The target was a DUF4825 domain-containing protein from Peptoniphilaceae, and the binder was a 73-residue minibinder. Structures and outcomes alike were computed; no change in binding was confirmed by measurement, and whether any of these designs binds is unknown.

Target sequence: MKKFWVFLLLFLVACSPAKEENYQTIEKPEMNRAPLQGRWIVTNVQYLADDSKDPAAIVGSDAFFSSNVALFHDQRTDYPSYTVRKGSTDYFMKLRYNMTKEQVGITAEKLFVIDVYDGETLLFTVFREKEDIAYIDLYGNLMQLVKTKKGLDDRQVEDLLDGAVPEKKYYSSNPGK

Starting binder sequence: MREPPPGHDLYVVYLFEDGDEDAAVLYALKGSDPEAVARELLAEYEFTGEIEVLKVDSPEAAREAIERFYERL

Co-folded model of the target and the binder:
């Protein structure tokens, strides 16, 4: 008795929904500037994915963004690449969490959406509401970020980050690539 | 680089700041002002220089325009 479980017919629902994209995007291949520049801290959790184990361990976490580093939780790159979109809050919240902006507690009608990459790998998506208020998606959890200090440059961000990492050992540098 | 989504046009944006020259790709909604859209999105990078916006008909045209731009630098 072989079976034919050949696919109950897989529907390709992916083709029909969300046909109308109502956001605009800029991709900057060589700009040495970072959106979100600075140090941010998690102050609240707007949405939890069902398989999240411990949301309380996330509140108080730091996030760091500069032209030379992007870091949050267990995700880090020393060669960050950023893309910026702007679009409807309800569109993005419905798409990602099946919720309205009111249900997640975001009042802005539109958000800037910053995708943070390491090469071609997406590490984070950050929704920016105000200069000092944003929301980061990691593993399907949506967490509120508040900027801790304004006007930080790359060096100032790295100084704050260095204060949070173990003492580095001295390695002989090799001019290789 | 990809074809613009339905309802969008594709642009190359040239950036000029303090002797630095660069290029970016913009996907903007039809009927919008692409220079204004570019300035708003680039403000998130704290860019304040001058821009020039070129509408292109395809990803290949965009790539070619960007290559010519960098070859002149």

In the modelled complex, strand 2 of the binder ran along target residues 24 to 31, with backbone hydrogen bonds from binder V25 and Y27 to target E27 and T25. Helix 1 of the binder lay over the same strand and reached target K86, F112 and R128. Strand 1 added a few polar contacts, and helix 2 touched the target only through binder Y70, against target E30. Each candidate carried one mutation in the parent sequence, meaning the best design up to that point. A mutation was carried forward only if it raised predicted affinity.

The first candidate carried E40→W. Binder E40, on helix 1, lay against target K86 and F112 and formed a salt bridge with K86. Predicted affinity fell sharply, and the binder could no longer be placed reliably on the target, so no new contacts could be read. Tryptophan is aromatic but uncharged, so loss of the charge pairing with K86 probably contributed.

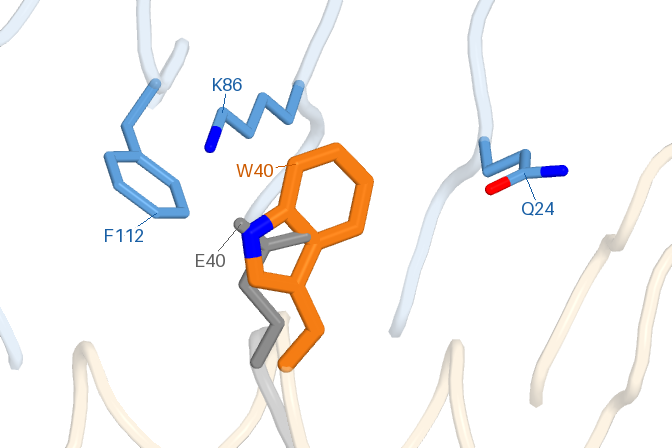
Close-up of E40→W near target Q24, K86 and F112, with the old side chain in gray, the new one in orange and target residues in blue. These views use one predicted model apiece and draw its polar contacts as dashes; the text follows the consensus of the predictions, so the two can differ.

The next candidate carried E44→D, also on helix 1. Binder E44 touched target V84 and F112 and paired with the positive charge of R128. Predicted affinity dropped by a large margin, again without a dependable pose. Aspartate keeps the charge but is shorter, which may have weakened its reach to R128.

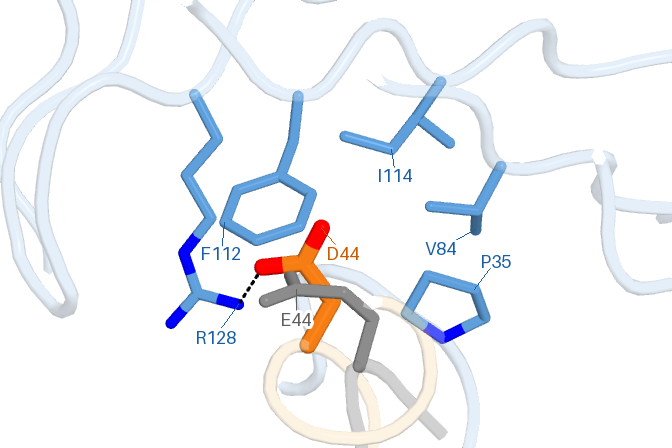
Close-up of E44→D near target P35, V84, F112, I114 and R128.

E17→I changed strand 1, where binder E17 formed a salt bridge with target R33. The candidate fared far worse than the parent sequence in predicted affinity, and its placement was too uncertain to interpret. Isoleucine has no charge to offer R33, a likely part of the loss.

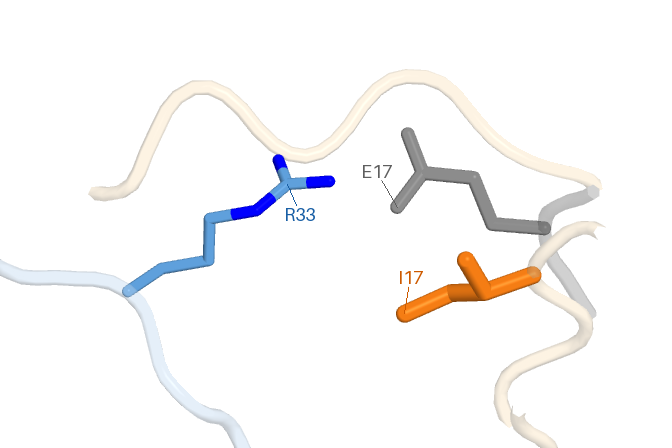
Close-up of E17→I near target R33, with the candidate laid onto the earlier design's pose.

Y45→I replaced a large aromatic residue near the end of helix 1. Binder Y45 contacted target M31, R33, P35, Y82 and V84, and its side chain hydrogen-bonded to the backbone of Y82. A steep fall in predicted affinity followed, with no trustworthy arrangement of the complex. Isoleucine is smaller and cannot form that hydrogen bond, so it probably filled this broad site poorly.

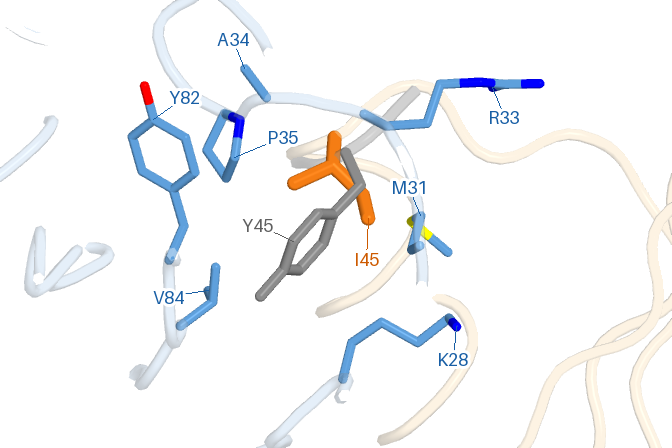
Close-up of Y45→I near target K28, M31, R33, A34, P35, Y82 and V84, with the candidate laid onto the earlier design's pose.

A28→N lay on strand 2, where binder A28 made only slight contact with target Q24. Predicted affinity was essentially unchanged, and the parent sequence was retained. N28 touched Q24 just as lightly. Nearby, binder L29 gained contact with target Y23 but lost its backbone hydrogen bond to Q24. The small role of this position probably explains the tolerance.

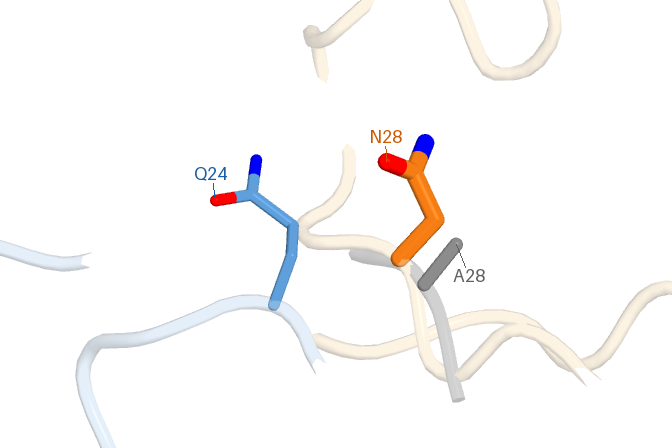
Close-up of A28→N near target Q24.

V37→L enlarged a nonpolar residue on helix 1 that rested against target Q24. Predicted affinity fell. L37 still touched Q24, but other contacts disappeared: the backbone hydrogen bond from binder L29 to Q24, binder L41 against target T25, and binder F47 against target M31. The extra bulk may have disturbed these neighbors.

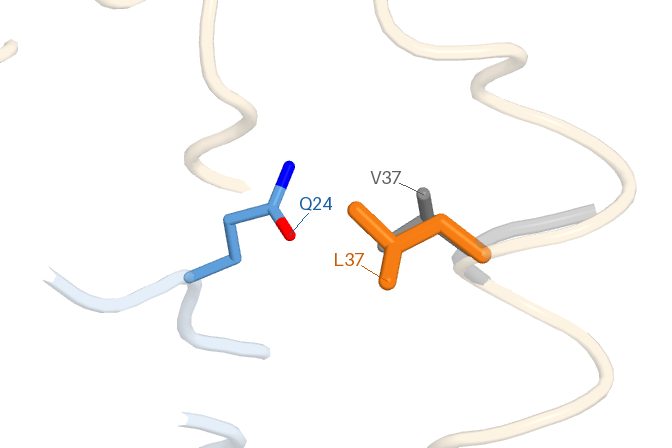
Close-up of V37→L near target Q24.

Y27→N was made on strand 2. Binder Y27 shared a backbone hydrogen bond with target T25, while its side chain covered T25 and E27. The candidate lost a great deal of predicted affinity, and the model gave no reliable position for the binder. Asparagine is small and polar, so the loss of aromatic surface was a plausible cause.

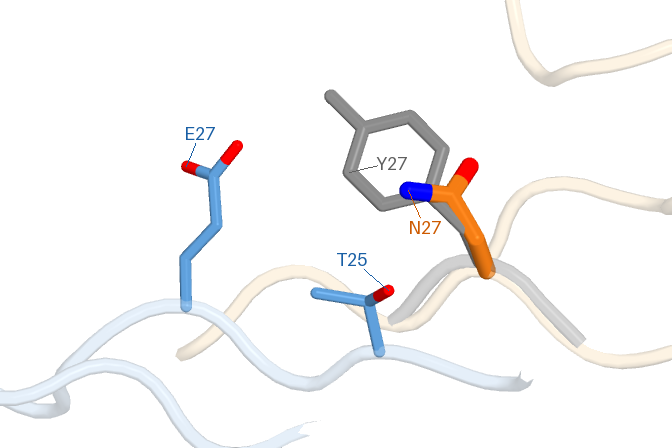
Close-up of Y27→N near target T25 and E27.

S32→A removed a hydroxyl group from a binder loop, where S32 hydrogen-bonded to target Q24. Predicted affinity decreased. A32 kept only a marginal contact with Q24, and the hydrogen bond was gone. Alanine has no polar group in its side chain, which probably accounts for the decline.

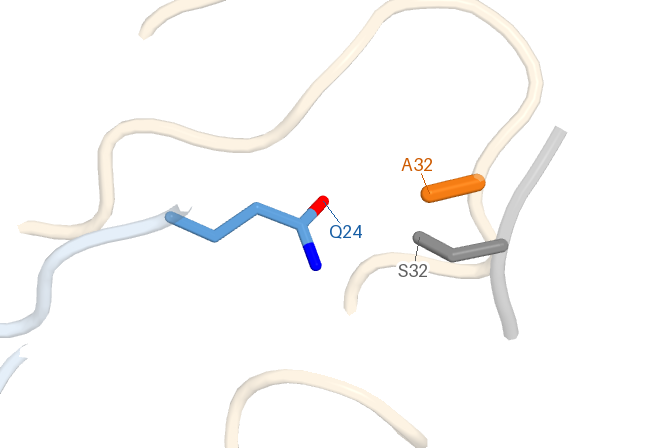
Close-up of S32→A near target Q24.

H8→N affected strand 1. The side chain of binder H8 hydrogen-bonded to the backbone of target Y23 and also touched target E21. Predicted affinity fell heavily, with no settled pose to examine. Asparagine is also polar but smaller than histidine, so it may not have spanned the same contacts; the model did not show which were lost.

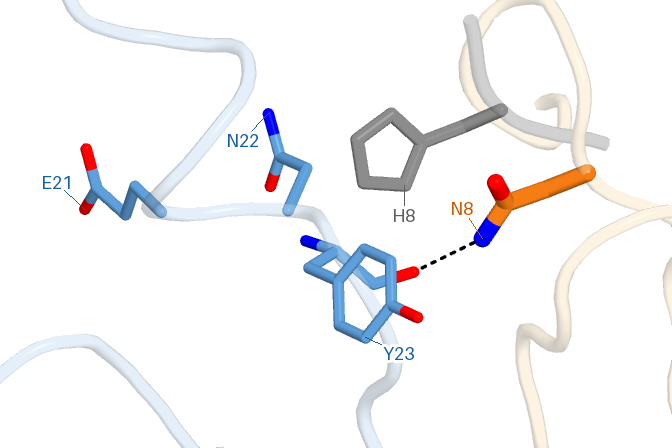
Close-up of H8→N near target E21, N22 and Y23.

E44→G returned to the helix 1 position that contacted target V84, F112 and R128. Predicted affinity was lower than that of the parent sequence. The backbone of G44 hydrogen-bonded to R128, and binder E46 took up a salt bridge with R128 while coming near the like charge of target E131. Binder E40 and L41 both lost contact with F112, and binder P5 left E21. Glycine has no side chain to cover the nonpolar surface here, a likely weakness.

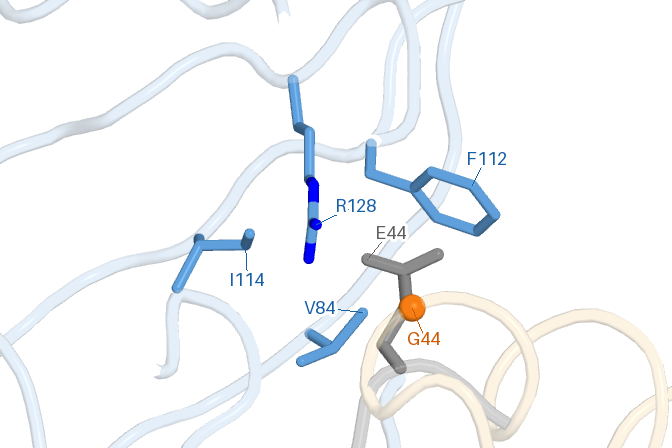
Close-up of E44→G near target V84, F112, I114 and R128.

A24→M placed a longer nonpolar side chain on strand 2, where binder A24 fitted against target I26 and K28. The result was a pronounced loss of predicted affinity and an unresolved binding position. Methionine is much larger than alanine, so crowding was the likeliest explanation, although no contacts were available to confirm it.

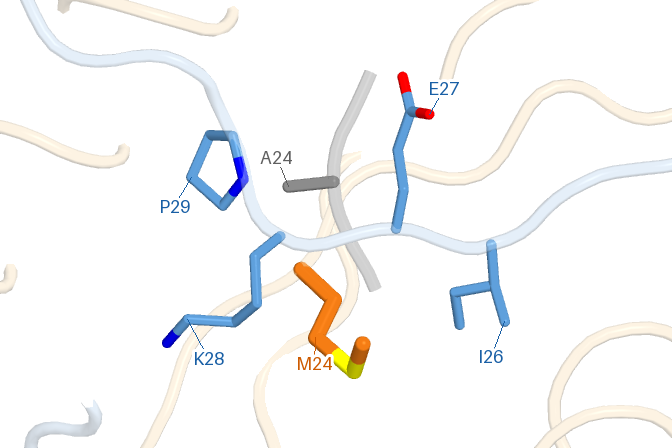
Close-up of A24→M near target I26, E27, K28 and P29.

L29→T altered the strand 2 residue that covered target Q24 and hydrogen-bonded to it through its backbone. Predicted affinity again fell far below that of the parent sequence, and the candidate had no consistent placement. Threonine is smaller and more polar than leucine, so weaker nonpolar cover over Q24 may have contributed.

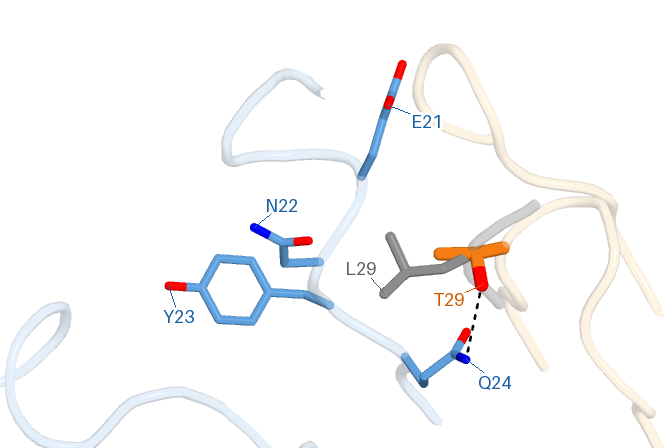
Close-up of L29→T near target E21, N22, Y23 and Q24.

E44→P tested a third replacement for the glutamate that touched target V84 and F112 and paired with R128. Predicted affinity rose strongly, and P44 was carried forward. It contacted target P35 and F112, and its backbone hydrogen-bonded to R128. Binder Y45 gained contact with target A34 and a backbone hydrogen bond to R33, although binder E40 and L41 lost contact with F112 and Y27 lost contact with T25. The nonpolar proline ring probably suited P35 and F112 better than a charged or absent side chain.

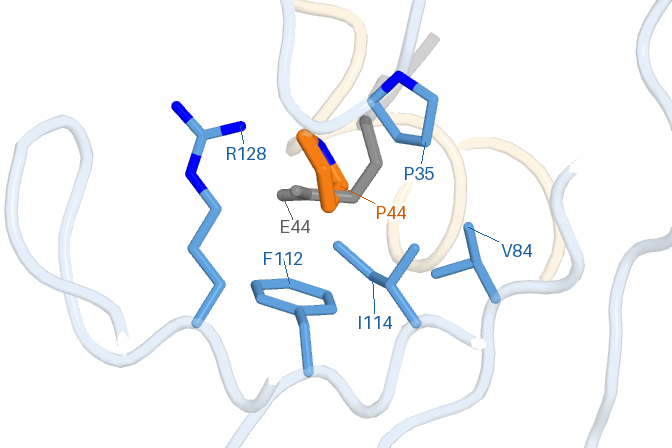
Close-up of E44→P near target P35, V84, F112, I114 and R128.

In the P44 parent sequence, Y27→F removed only the hydroxyl group of binder Y27, which touched target E27 and shared a backbone hydrogen bond with T25. Predicted affinity held steady, and Y27 was kept. F27 preserved both contacts, while binder R2 gained a salt bridge with E27. The aromatic ring therefore appeared to matter more than the hydroxyl.

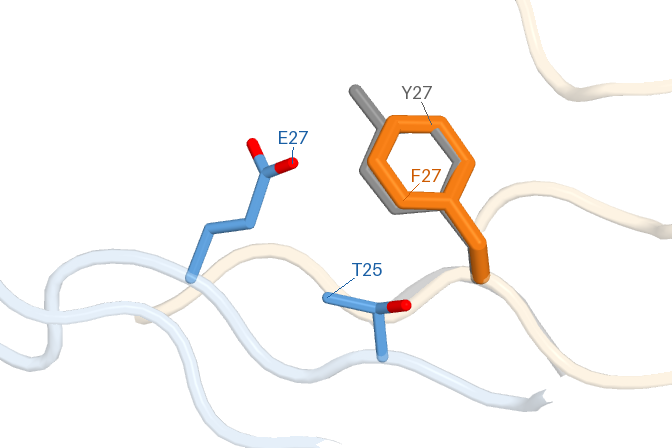
Close-up of Y27→F near target T25 and E27.

E40→Q neutralized the helix 1 residue that contacted target K86 and formed a salt bridge with it. Predicted affinity declined. The binder shifted, and Q40 held no lasting contact with the target. The salt bridge between binder E17 and target R33 was also lost, despite new contacts from binder M1 and R2. Glutamine is nearly the same size as glutamate but uncharged, which points to the charge as the important feature.

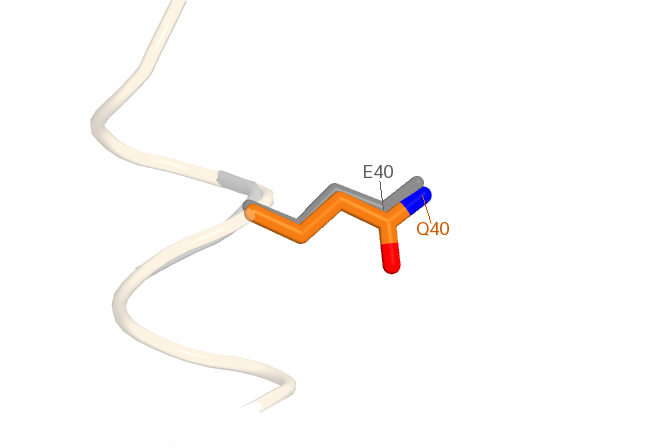
Close-up of E40→Q, with the earlier binder laid onto the candidate's pose; no target residue is close enough to be drawn.

Y70→R introduced a positive charge on helix 2, where binder Y70 only grazed target E30. Predicted affinity stayed about level, so the mutation was not adopted. R70 did form a salt bridge with E30, but binder D22 moved into a like-charge contact with E30, and binder L29 lost contact with target N22. These mixed changes may have offset one another.

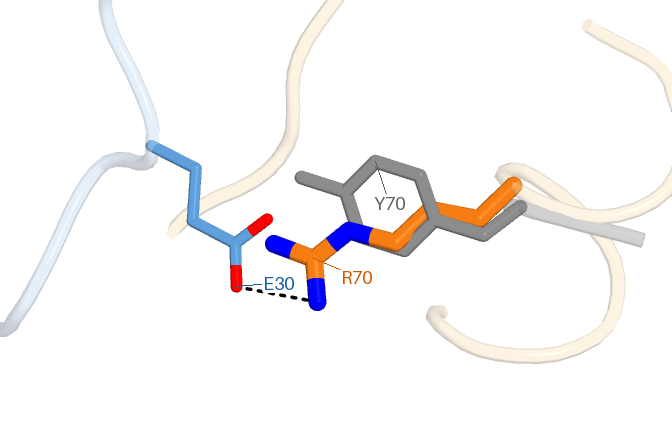
Close-up of Y70→R near target E30.

E17→D shortened the strand 1 residue paired with target R33. Predicted affinity fell, even though D17 still formed the salt bridge. The listed contacts did not explain the decline; the shorter side chain may have held R33 less favorably.

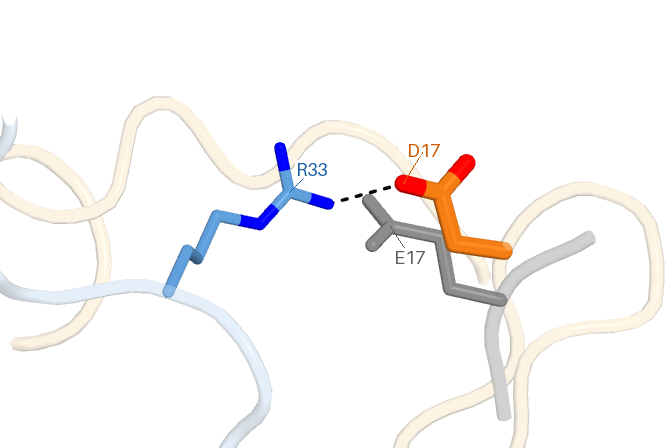
Close-up of E17→D near target R33.

D22→G removed an acidic side chain from strand 2, where binder D22 rested against target E30 and M31. Predicted affinity rose, and G22 joined P44 in the parent sequence. G22 made only a faint contact with E30. Binder Y45 gained contact with target R33 but lost V84, and binder H8 lost its hydrogen bond to the backbone of E21. Relief from a negative charge beside acidic E30 was a reasonable explanation.

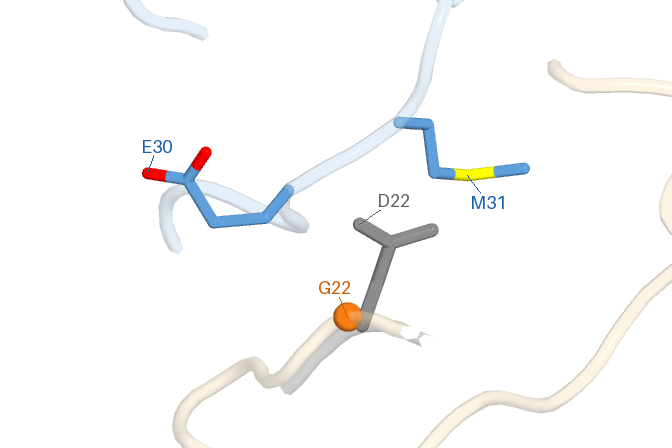
Close-up of D22→G near target E30 and M31.

The best design overall combined E44→P and D22→G, and its predicted affinity was far above that of the starting binder.

Final binder sequence: MREPPPGHDLYVVYLFEDGDEGAAVLYALKGSDPEAVARELLAPYEFTGEIEVLKVDSPEAAREAIERFYERL

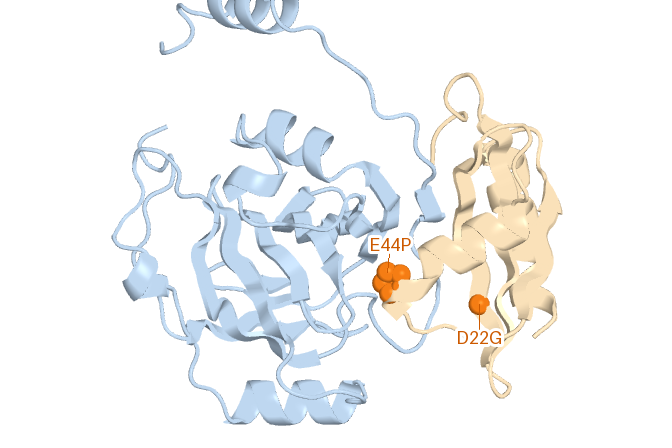
The whole final complex, with the target in pale blue, the binder in pale orange and the side chains that differ from the start as orange spheres.

Taken together, the predictions favored a binder strand paired with target T25, E27 and E30, with a helix packed over it. On that strand, position 27 needed an aromatic side chain: phenylalanine served as well as tyrosine, but asparagine did not. Position 29 favored leucine over threonine, and position 24 favored small alanine over methionine. Position 22 did better without its acidic side chain near target E30.

On the helix, position 40 called for a negative charge opposite target K86, since both tryptophan and glutamine were worse. Position 44 favored proline, which met P35 and F112; glutamate, aspartate and glycine all ranked lower. Position 45 favored a large aromatic residue over isoleucine, and position 37 favored valine over the bulkier leucine.

Among the polar contacts, glutamate at position 17 was preferred opposite target R33, with aspartate and isoleucine both inferior. Histidine at position 8 and serine at position 32 were also worth keeping. Positions 28 and 70 tolerated the single changes tried. The main things to avoid were lost charge opposite K86 or R33, added bulk at positions 24 and 37, and acidic groups crowding E30. Where a candidate had no reliable pose, these explanations remain tentative.